# Reshaping a nanobody against a NifU C-terminal domain

A phenylalanine on a loop, next to an arginine and just ahead of a helix, marks this binding site. The target is a NIF system FeS cluster assembly NifU C-terminal domain-containing protein from Bacillota.

Target sequence: MKEKVLKVMEEIIRPQLAKHYGDISLVDVKDNVVYVKLLGACSGCPSARFTIEDVVLASLQNEIPSIEKVELVQEVSSELLDMAKKILRKGE

Starting nanobody: QLQLVESGGGLVQAGGSMRLSCAASRNIANDILGWHRQAPGKQRELVAKIINKRISYADSVKGRFTISRDNTKNTVYLQMNSLKVEDTAVYYCAAFDVYTWEDYWGQGTQVTVSS

Folding the sequences together gives this model.
């Protein structure tokens, strides 16, 4: 599933977000939920009628029907995550 | 390219029912579909939407309105039951093409609920 999600993001979603000066990255795929992070300045919503979550979900589900939900993730910095990994691996 | 044409609006007494139709000029099976409405002096608001198998409604219409589609006829419906004067508005069909990321509106159809 993760490889198919990345393909849809690269071929359909990212080109469209680039037109609006935005981007998107995949955080994780788990239990048919796709976790993504929005990047850049998405100053105009791609749709005036529907949310970005709706649009990303619909674009993914049309190609991968088993996807149930898209979640926006804003929290984890890569520096904090890398630091936590080093602590866990070296702590013992 | 997508054209949307609403029909079925008109005058109805409060408590009555009405069904709106929206004819699409192409297959809409992969589009995000919805109905919006605009009451006089108010902003346009989402009433109902379909994303693939998922349907959702504005709180003000839950239990009274039903959105559906017939992909063989390229048509979206809004069944409106237990109509209230507050439901008086111009109703607009909406679609979003998930491949081109373009929005489409219909021209609107007037629904007037009289007391």
């Amino acid at each position: 599933m993760k490889e198919k999600v990345l393909k849809v993001m690269e071929e359909i979603i990212r080109p469209q977000l680039a037109k609006h000066y935005g981007d998107i990255s995949l955080v994780d795929v788990k239990d048919n939920v796709v976790y993504v992070k929005l990047l850049g300045a998405c100053s105009g919503c791609p749709s005036a009628r529907f949310t970005i979550e709706d649009v990303v979900l619909a674009s993914l589900q049309n190609e991968i029907p088993s996807i149930e939900k898209v979640e926006l993730v804003q929290e984890v910095s890569s520096e904090l995550l890398d630091m936590a990994k080093k602590i866990l691996r070296k702590g013992e | 390219q997508l054209q949307l044409v609403e029909s079925g609006g008109g005058l109805v007494q409060a408590g009555g029912s009405m069904r709106l139709s929206c004819a699409a000029s192409r297959n809409i099976a992969n589009d995000i579909l919805g109905w919006h409405r605009q009451a006089p002096g108010k902003q346009r608001e989402l009433v109902a939407k379909i994303i693939n198998k998922r349907i959702s409604y504005a709180d003000s219409v839950k239990g009274r309105f039903t959105i559906s589609r017939d992909n063989t006829k390229n048509t979206v419906y809004l069944q409106m039951n237990s109509l209230k004067v507050e439901d008086t508005a111009v109703y607009y069909c909406a679609a979003f093409d998930v491949y081109t990321w373009e929005d489409y509106w219909g021209q609107g159809t007037q629904v007037t609920v009289s007391s």

All structures and binding effects described here are computed predictions, not measurements. Residues are numbered sequentially along each chain, not by an antibody scheme. Every change is in the nanobody, whose binding loops are CDR1, CDR2 and CDR3, and each mutant is built from and compared with the running best.

## Val98 to Gln

In CDR3, Val98 touches target Ala58 and makes a backbone hydrogen bond to Ser59. What does glutamine do here?

The modelled interaction gets weaker. Gln98 reaches target Ala58 and Asn62, but the Ser59 bond disappears, as does nanobody Asn30's hold on Asn62. The longer side chain may displace its neighbour.

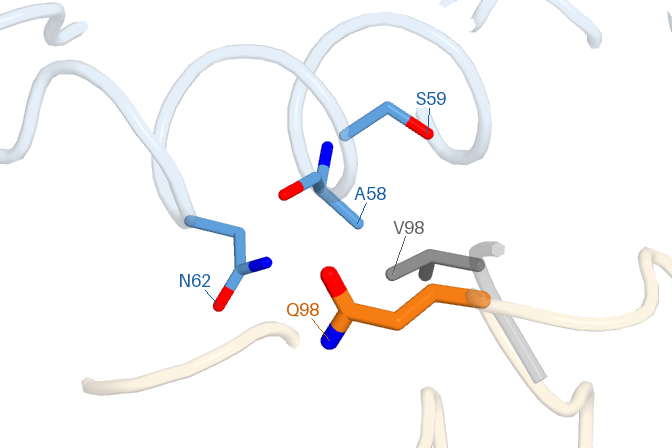
Val98 to Gln beside target Ala58, Ser59 and Asn62, with the old side chain gray, the new one orange and target residues blue. Here and below, any dashes link polar atoms that lie close in one sampled model; some don't hold up in repeat predictions, and the text doesn't count them.

## Thr100 to Tyr and Trp101 to Asn

Thr100 only grazes target Gln16, while its CDR3 neighbour Trp101 lies against target Ile13, Gln16, Leu17, Pro46, Ile52 and Val55 and hydrogen-bonds to Ser59. What if both change?

The modelled interaction becomes far weaker, and the nanobody cannot be placed reliably. A small polar asparagine probably suits this largely hydrophobic patch poorly, though the tyrosine may contribute.

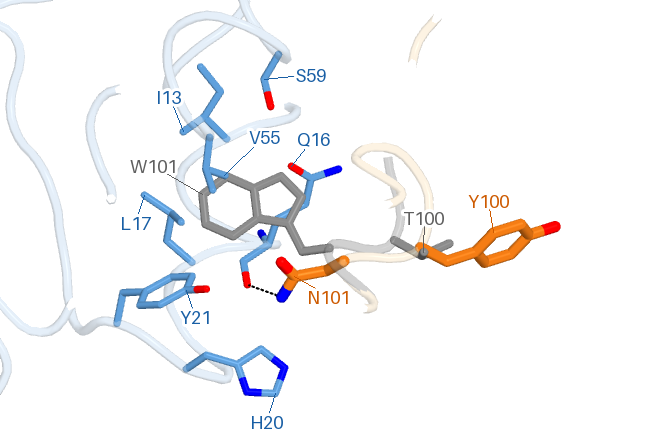
Thr100 to Tyr and Trp101 to Asn, with target Ile13, Gln16, Leu17 and Val55.

## Ile51 to His and Trp101 to Val

Ile51, in CDR2, rests on target Asp54 and Ala58. What happens with histidine there and valine in Trp101's hydrophobic patch?

Together they weaken the modelled interaction. His51 trades target Asp54 for hydrogen bonds to Gln61 and Asn62, while Val101 reaches only target Gln16 and His20. Lost packing plausibly outweighs the new bonds.

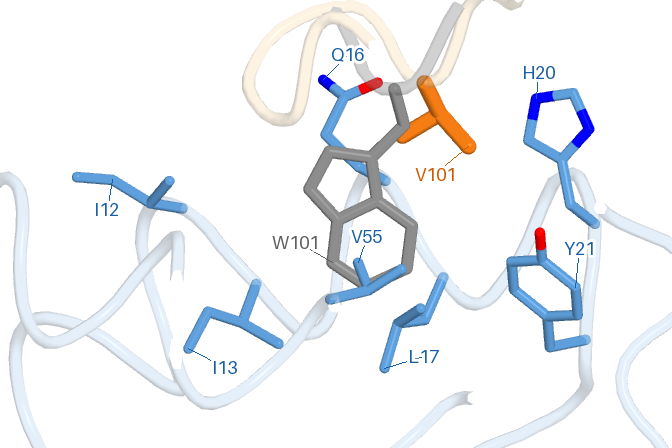
Trp101 to Val, with target Gln16, Leu17, His20 and Val55.

## Asp103 to Gln

Asp103, in CDR3, hydrogen-bonds to target Ser47 and touches Arg49. How does neutral glutamine compare?

The modelled interaction is about the same, and aspartate stays. Gln103 gives up target Ser47 and lies against Arg49 and Phe50, apparently an even exchange.

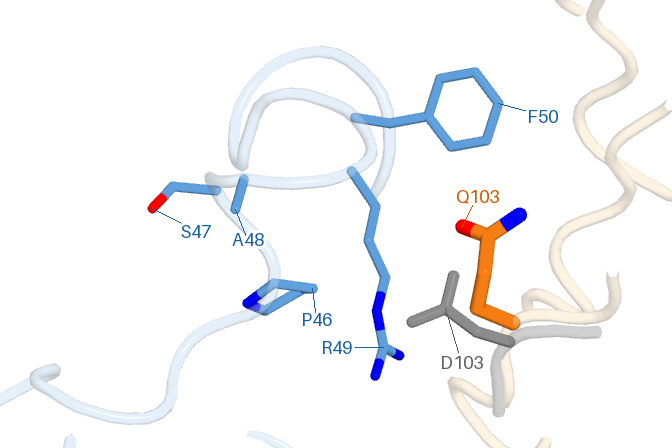
Asp103 to Gln, with target Ser47, Arg49 and Phe50.

## Ile51 to Val and Lys53 to Arg

In CDR2, Ile51 touches target Asp54 and Ala58, while Lys53 has no lasting partner. What comes of these conservative changes?

The modelled interaction gets stronger, and this mutant becomes the running best. Val51 adds contact with target Leu57. Arg53 hydrogen-bonds to the target backbone at Pro65 and Ile67 and forms a salt bridge with Glu68, while nanobody Asn52 gains a bond to target Asn62. Arginine's broad, hydrogen-donating tip likely suits this loop, although neither change is tested alone.

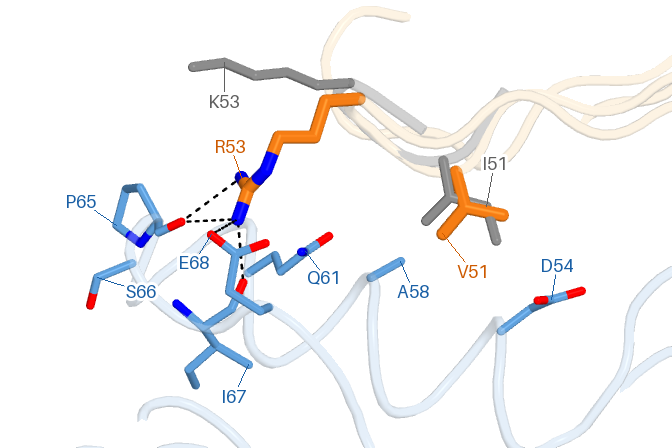
Ile51 to Val and Lys53 to Arg, with target Asp54, Ala58, Pro65, Ile67 and Glu68.

## Trp101 to Ile

Trp101 now covers target Gln16, Leu17, Pro46 and Val55. How does a branched hydrophobic side chain fare?

It gives a weaker modelled interaction. Ile101 meets only target Gln16 and His20, and nanobody Tyr99 loses its backbone bond to Gln16. Hydrophobicity without the ring's reach seems insufficient.

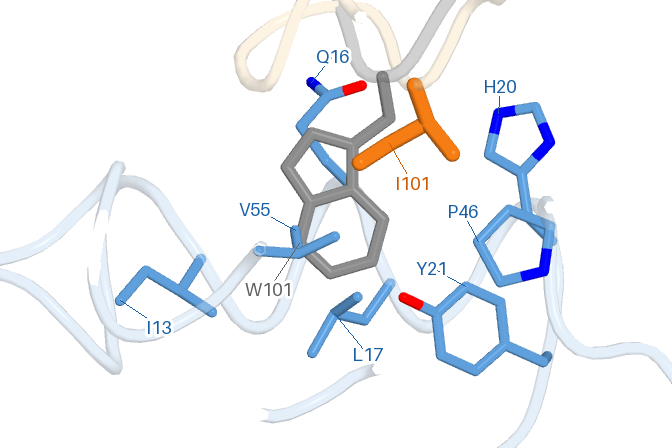
Trp101 to Ile, with target Gln16, Leu17, His20 and Val55.

## Val51 to Ile and Arg53 to Asp

Val51 touches target Asp54, Leu57 and Ala58, and Arg53 holds the target loop from Pro65 to Glu68. What follows from restoring isoleucine and reversing the charge?

The modelled interaction weakens. Ile51 loses target Leu57, and Asp53 finds no stable partner. Aspartate's side chain cannot donate arginine's hydrogen bonds and may be repelled by target Glu68, but either change could matter.

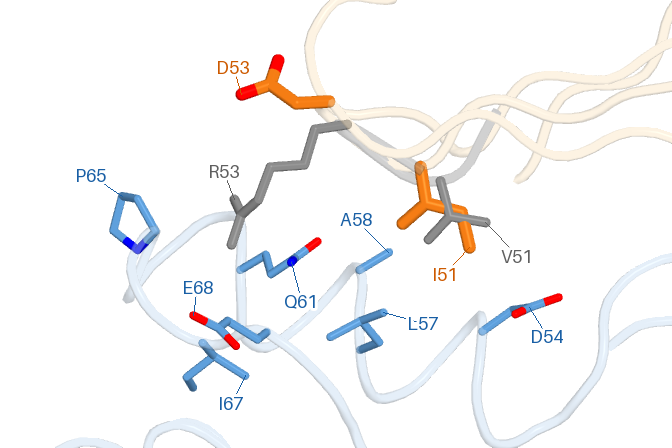
Val51 to Ile and Arg53 to Asp, with target Leu57, Pro65, Ile67 and Glu68.

## Trp101 to Leu

How does leucine handle Trp101's contacts with target Gln16, Leu17, Pro46 and Val55?

The modelled interaction comes out weaker. Leu101 touches target Gln16, Leu17 and His20 but misses Pro46 and Val55, suggesting that it cannot span the patch.

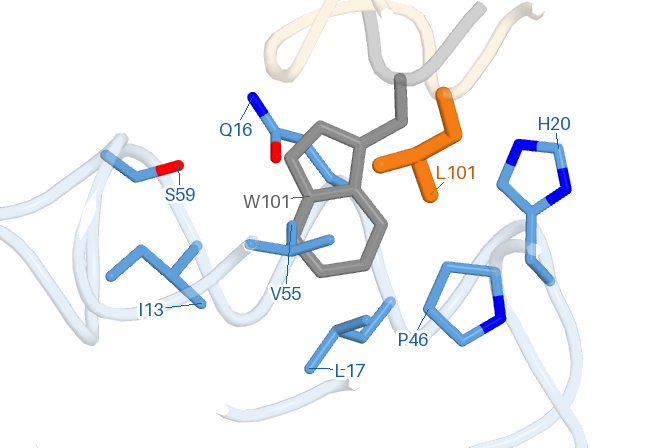
Trp101 to Leu, with target Gln16, Leu17, His20, Pro46 and Val55.

## Ile32 to Tyr and Ala94 to Val

Ile32, in CDR1, nestles among target Phe50, Asp54, Val55 and Ala58, while Ala94, in CDR3, just brushes target Arg49 and Phe50. What if both grow?

The result is a far weaker modelled interaction, with no dependable bound arrangement. Crowding around target Phe50 is a plausible cause, from either side chain or both.

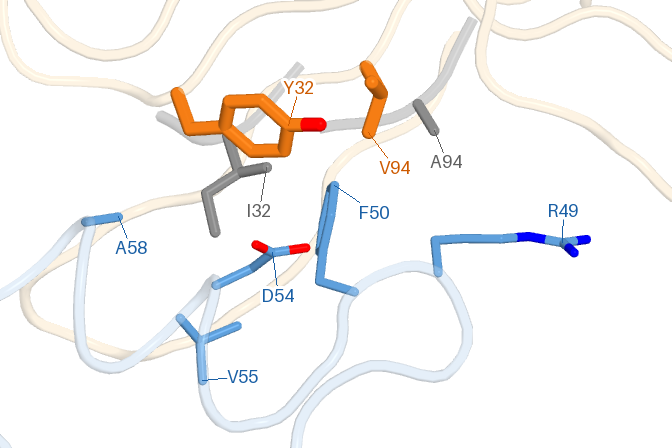
Ile32 to Tyr and Ala94 to Val, with target Arg49, Phe50, Asp54 and Val55.

## Lys49 to Ala and Phe96 to Thr

Lys49, in CDR2, touches target Phe50 and forms a salt bridge with Asp54. Phe96, in CDR3, meets target Ser47, Phe50 and Val55. What do smaller side chains do?

They make the modelled interaction much weaker, and no convincing complex emerges. Removing a charge pair and an aromatic ring together probably takes too much from around target Phe50.

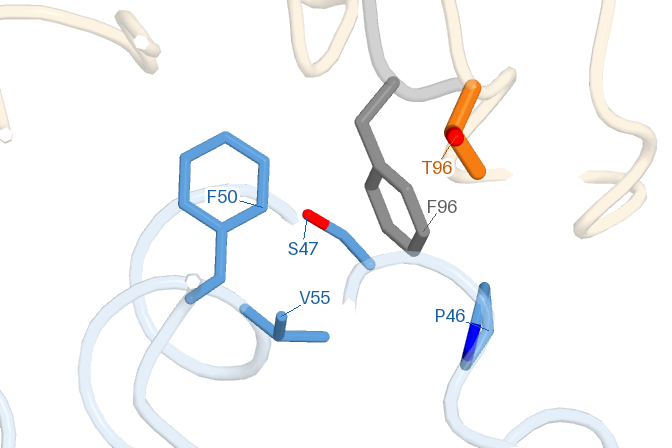
Phe96 to Thr, with target Ser47, Phe50 and Val55.

## Trp101 to Phe

Trp101 stretches from target Gln16 and Leu17 to Pro46 and Val55. What happens with phenylalanine?

The modelled interaction holds about level, and tryptophan stays. Phe101 keeps those contacts and adds target Ile13. Set beside leucine and isoleucine, this suggests that a broad aromatic face matters more than tryptophan's ring nitrogen.

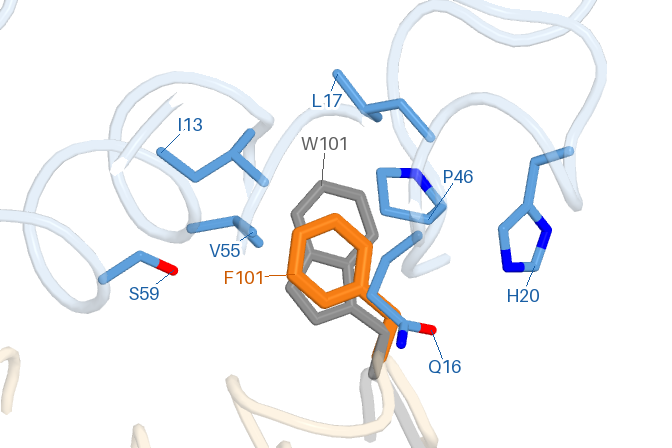
Trp101 to Phe, with target Ile13, Gln16, Leu17, Pro46 and Val55.

## Ala29 to Ser and Asp103 to His

Ala29, in CDR1, makes no regular target contact. Asp103 hydrogen-bonds to target Ser47 and now forms a salt bridge with Arg49. How does this pair of changes fare?

The modelled interaction strengthens, and both changes join the running best. Ser29 remains unengaged, while His103 replaces the polar links with packing against target Pro46 and Arg49. Its ring may suit that surface, but the contacts do not clearly explain the gain or assign it to either change.

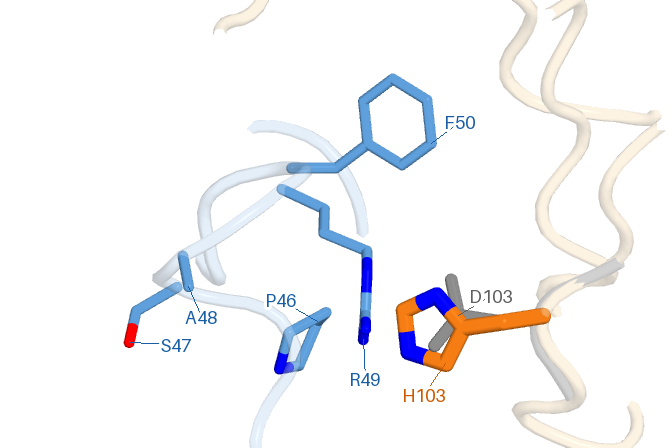
Asp103 to His, with target Pro46, Ser47 and Arg49.

## Asn52 to Ile and Trp101 to Ile

Asn52, in CDR2, hydrogen-bonds to target Gln61 and Asn62, and Trp101 now contacts target Gln16, Leu17, His20, Ile52 and Val55. What does isoleucine do in both places?

The modelled interaction gets far weaker. Nanobody Ile52 touches target Ala58 and Gln61 without hydrogen bonding, and Ile101 settles on target Gln16, His20 and Tyr21. Trp101 to Ile alone costs less in an earlier design, so losing asparagine's bonds probably adds to the damage.

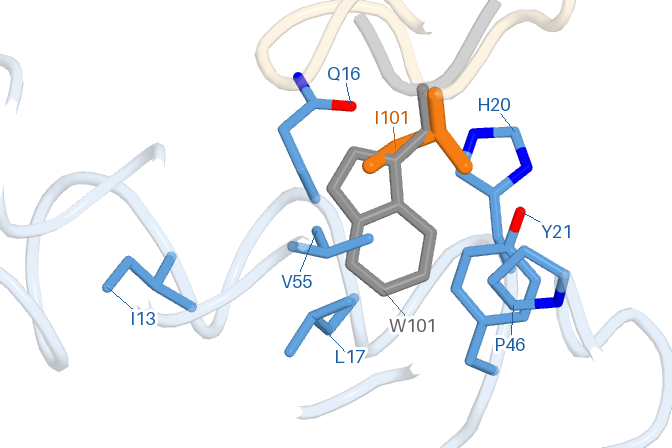
Trp101 to Ile, with target Gln16, His20, Tyr21 and Val55.

## Arg53 to Trp

Arg53 bonds to the target backbone at Pro65 and Ile67 and pairs with Glu68. What does a large ring do instead?

Tryptophan weakens the modelled interaction. It leans on target Gln61 and Pro65 but makes none of those polar links, and nanobody Asn52 loses its bond to target Asn62. This loop appears to prefer a positively charged hydrogen donor to bulk.

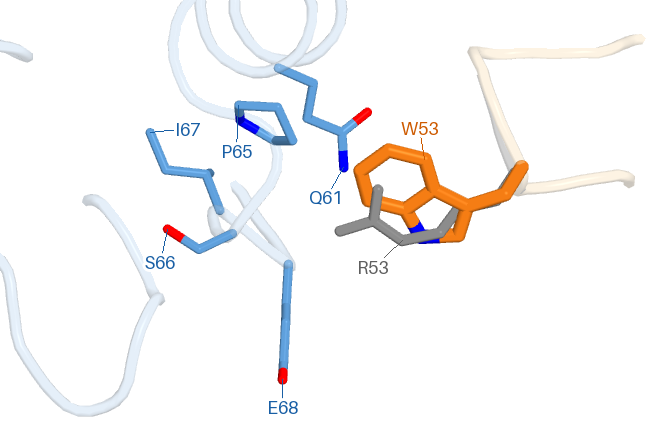
Arg53 to Trp, with target Gln61, Pro65, Ile67 and Glu68.

## Ser56 to Asp

Ser56, in CDR2, has no persistent contact with the target. What does a negative charge do here?

The modelled interaction grows stronger, and Asp56 is carried forward. It sits near target Asp54, normally an unfavorable pairing, but nanobody Arg54 gains a salt bridge to that same residue. The benefit may be indirect, with Asp56 helping to position the arginine.

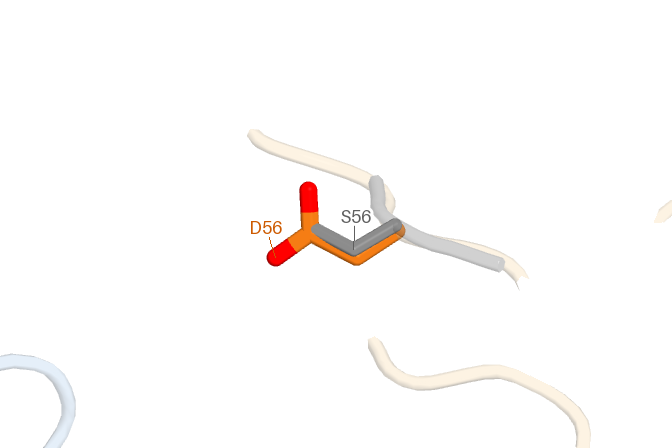
Ser56 to Asp, with no target residue close enough to be drawn.

## Arg54 to Pro and Tyr99 to Phe

Arg54, in CDR2, pairs with target Asp54. Tyr99, in CDR3, touches target Ile12, hydrogen-bonds to Glu63 and makes a backbone bond to Gln16. What follows when both change?

A much weaker modelled interaction results. Pro54 loses the salt bridge, and Phe99, lacking the hydroxyl, keeps target Ile12 and Gln16 but loses Glu63. Both losses may count, and proline may also distort CDR2.

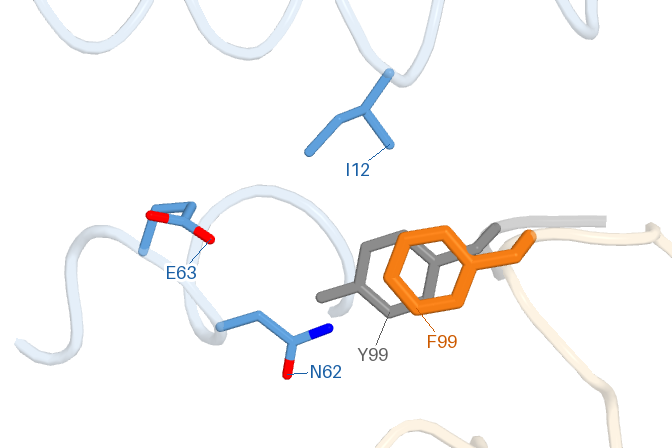
Tyr99 to Phe, with target Ile12, Asn62 and Glu63.

## Arg53 to Tyr and Tyr99 to His

Arg53 bonds to the backbone of target Pro65 and Ile67, while Tyr99 engages target Ile12, Gln16 and Glu63. How do tyrosine and histidine compare?

The modelled interaction weakens sharply. Tyr53 touches target Gln61 and bonds to Pro65 but not Ile67, and His99 retains only the backbone bond to target Gln16. Nanobody Arg54's salt bridge also goes, so the cost probably reflects accumulated losses.

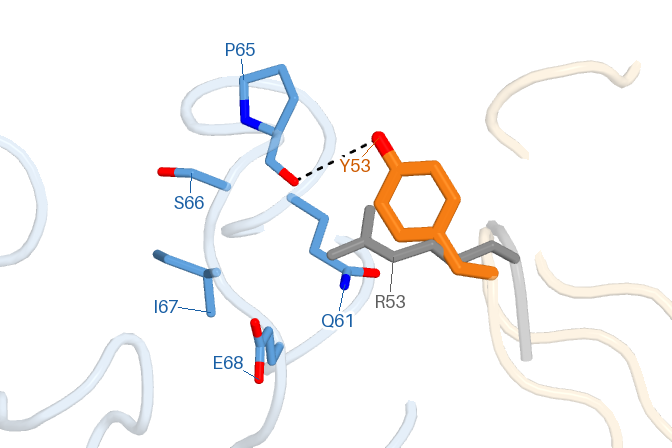
Arg53 to Tyr, with target Gln61, Pro65 and Ile67.

## Ile32 to Tyr and Asn52 to Phe

Ile32 sits among target Phe50, Asp54, Val55 and Ala58, and Asn52 bonds to target Gln61 and Asn62. What if both become aromatic?

The modelled interaction is far weaker, with no trustworthy placement on the target. Both mutants containing Tyr32 end this way, which hints at crowding, though neither isolates that change.

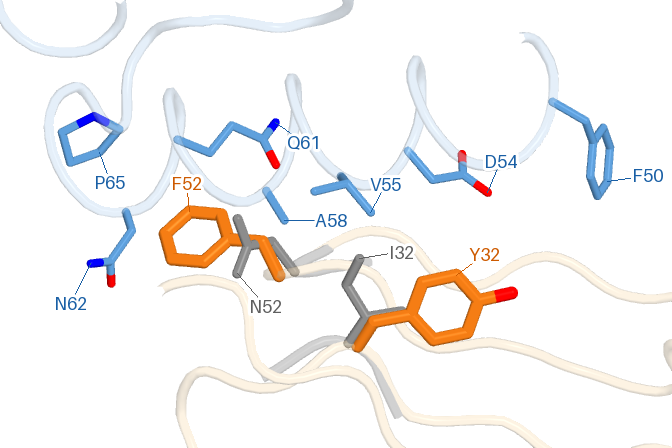
Ile32 to Tyr and Asn52 to Phe, with target Phe50, Val55, Gln61 and Asn62.

## The resulting design

The overall best carries Ala29 to Ser, Ile51 to Val, Lys53 to Arg, Ser56 to Asp and Asp103 to His. Its modelled interaction is far stronger than the starting nanobody's, and its interface is predicted with moderate confidence.

Final sequence: QLQLVESGGGLVQAGGSMRLSCAASRNISNDILGWHRQAPGKQRELVAKIVNRRIDYADSVKGRFTISRDNTKNTVYLQMNSLKVEDTAVYYCAAFDVYTWEHYWGQGTQVTVSS

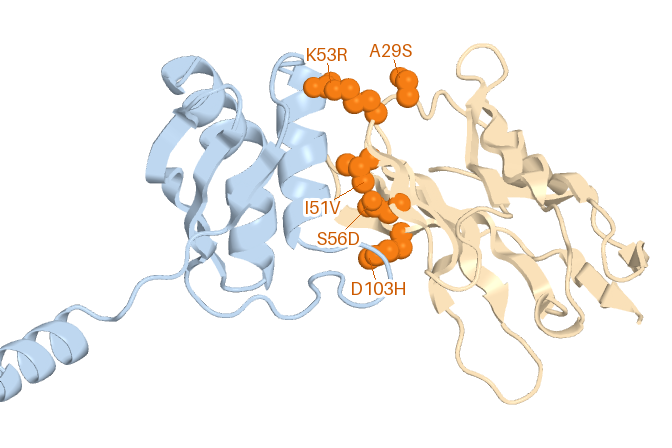
The whole final complex, with the target pale blue, the nanobody pale orange and side chains that differ from the start as orange spheres.

## What this target wants from a binder

The predictions favor an aromatic residue, tryptophan or phenylalanine, at nanobody position 101, reaching from target Leu17 to Val55. They also favor keeping nanobody Ile32, Lys49 and Phe96 around target Phe50, although that evidence comes from paired changes.

Around this core, they favor polar partners: Arg53 for the target backbone at Pro65 and Ile67 and, again judging from paired changes, Asn52 for target Gln61 and Asn62, Arg54 for target Asp54, and Tyr99 for target Glu63. Nanobody Asp56 seems to help indirectly, while Val51, Ser29 and His103 are supported only in combination.

The predictions argue against nonaromatic side chains at nanobody position 101, acidic or aromatic replacements for Arg53, added bulk near position 32, and giving up polar links at positions 52, 54 and 99.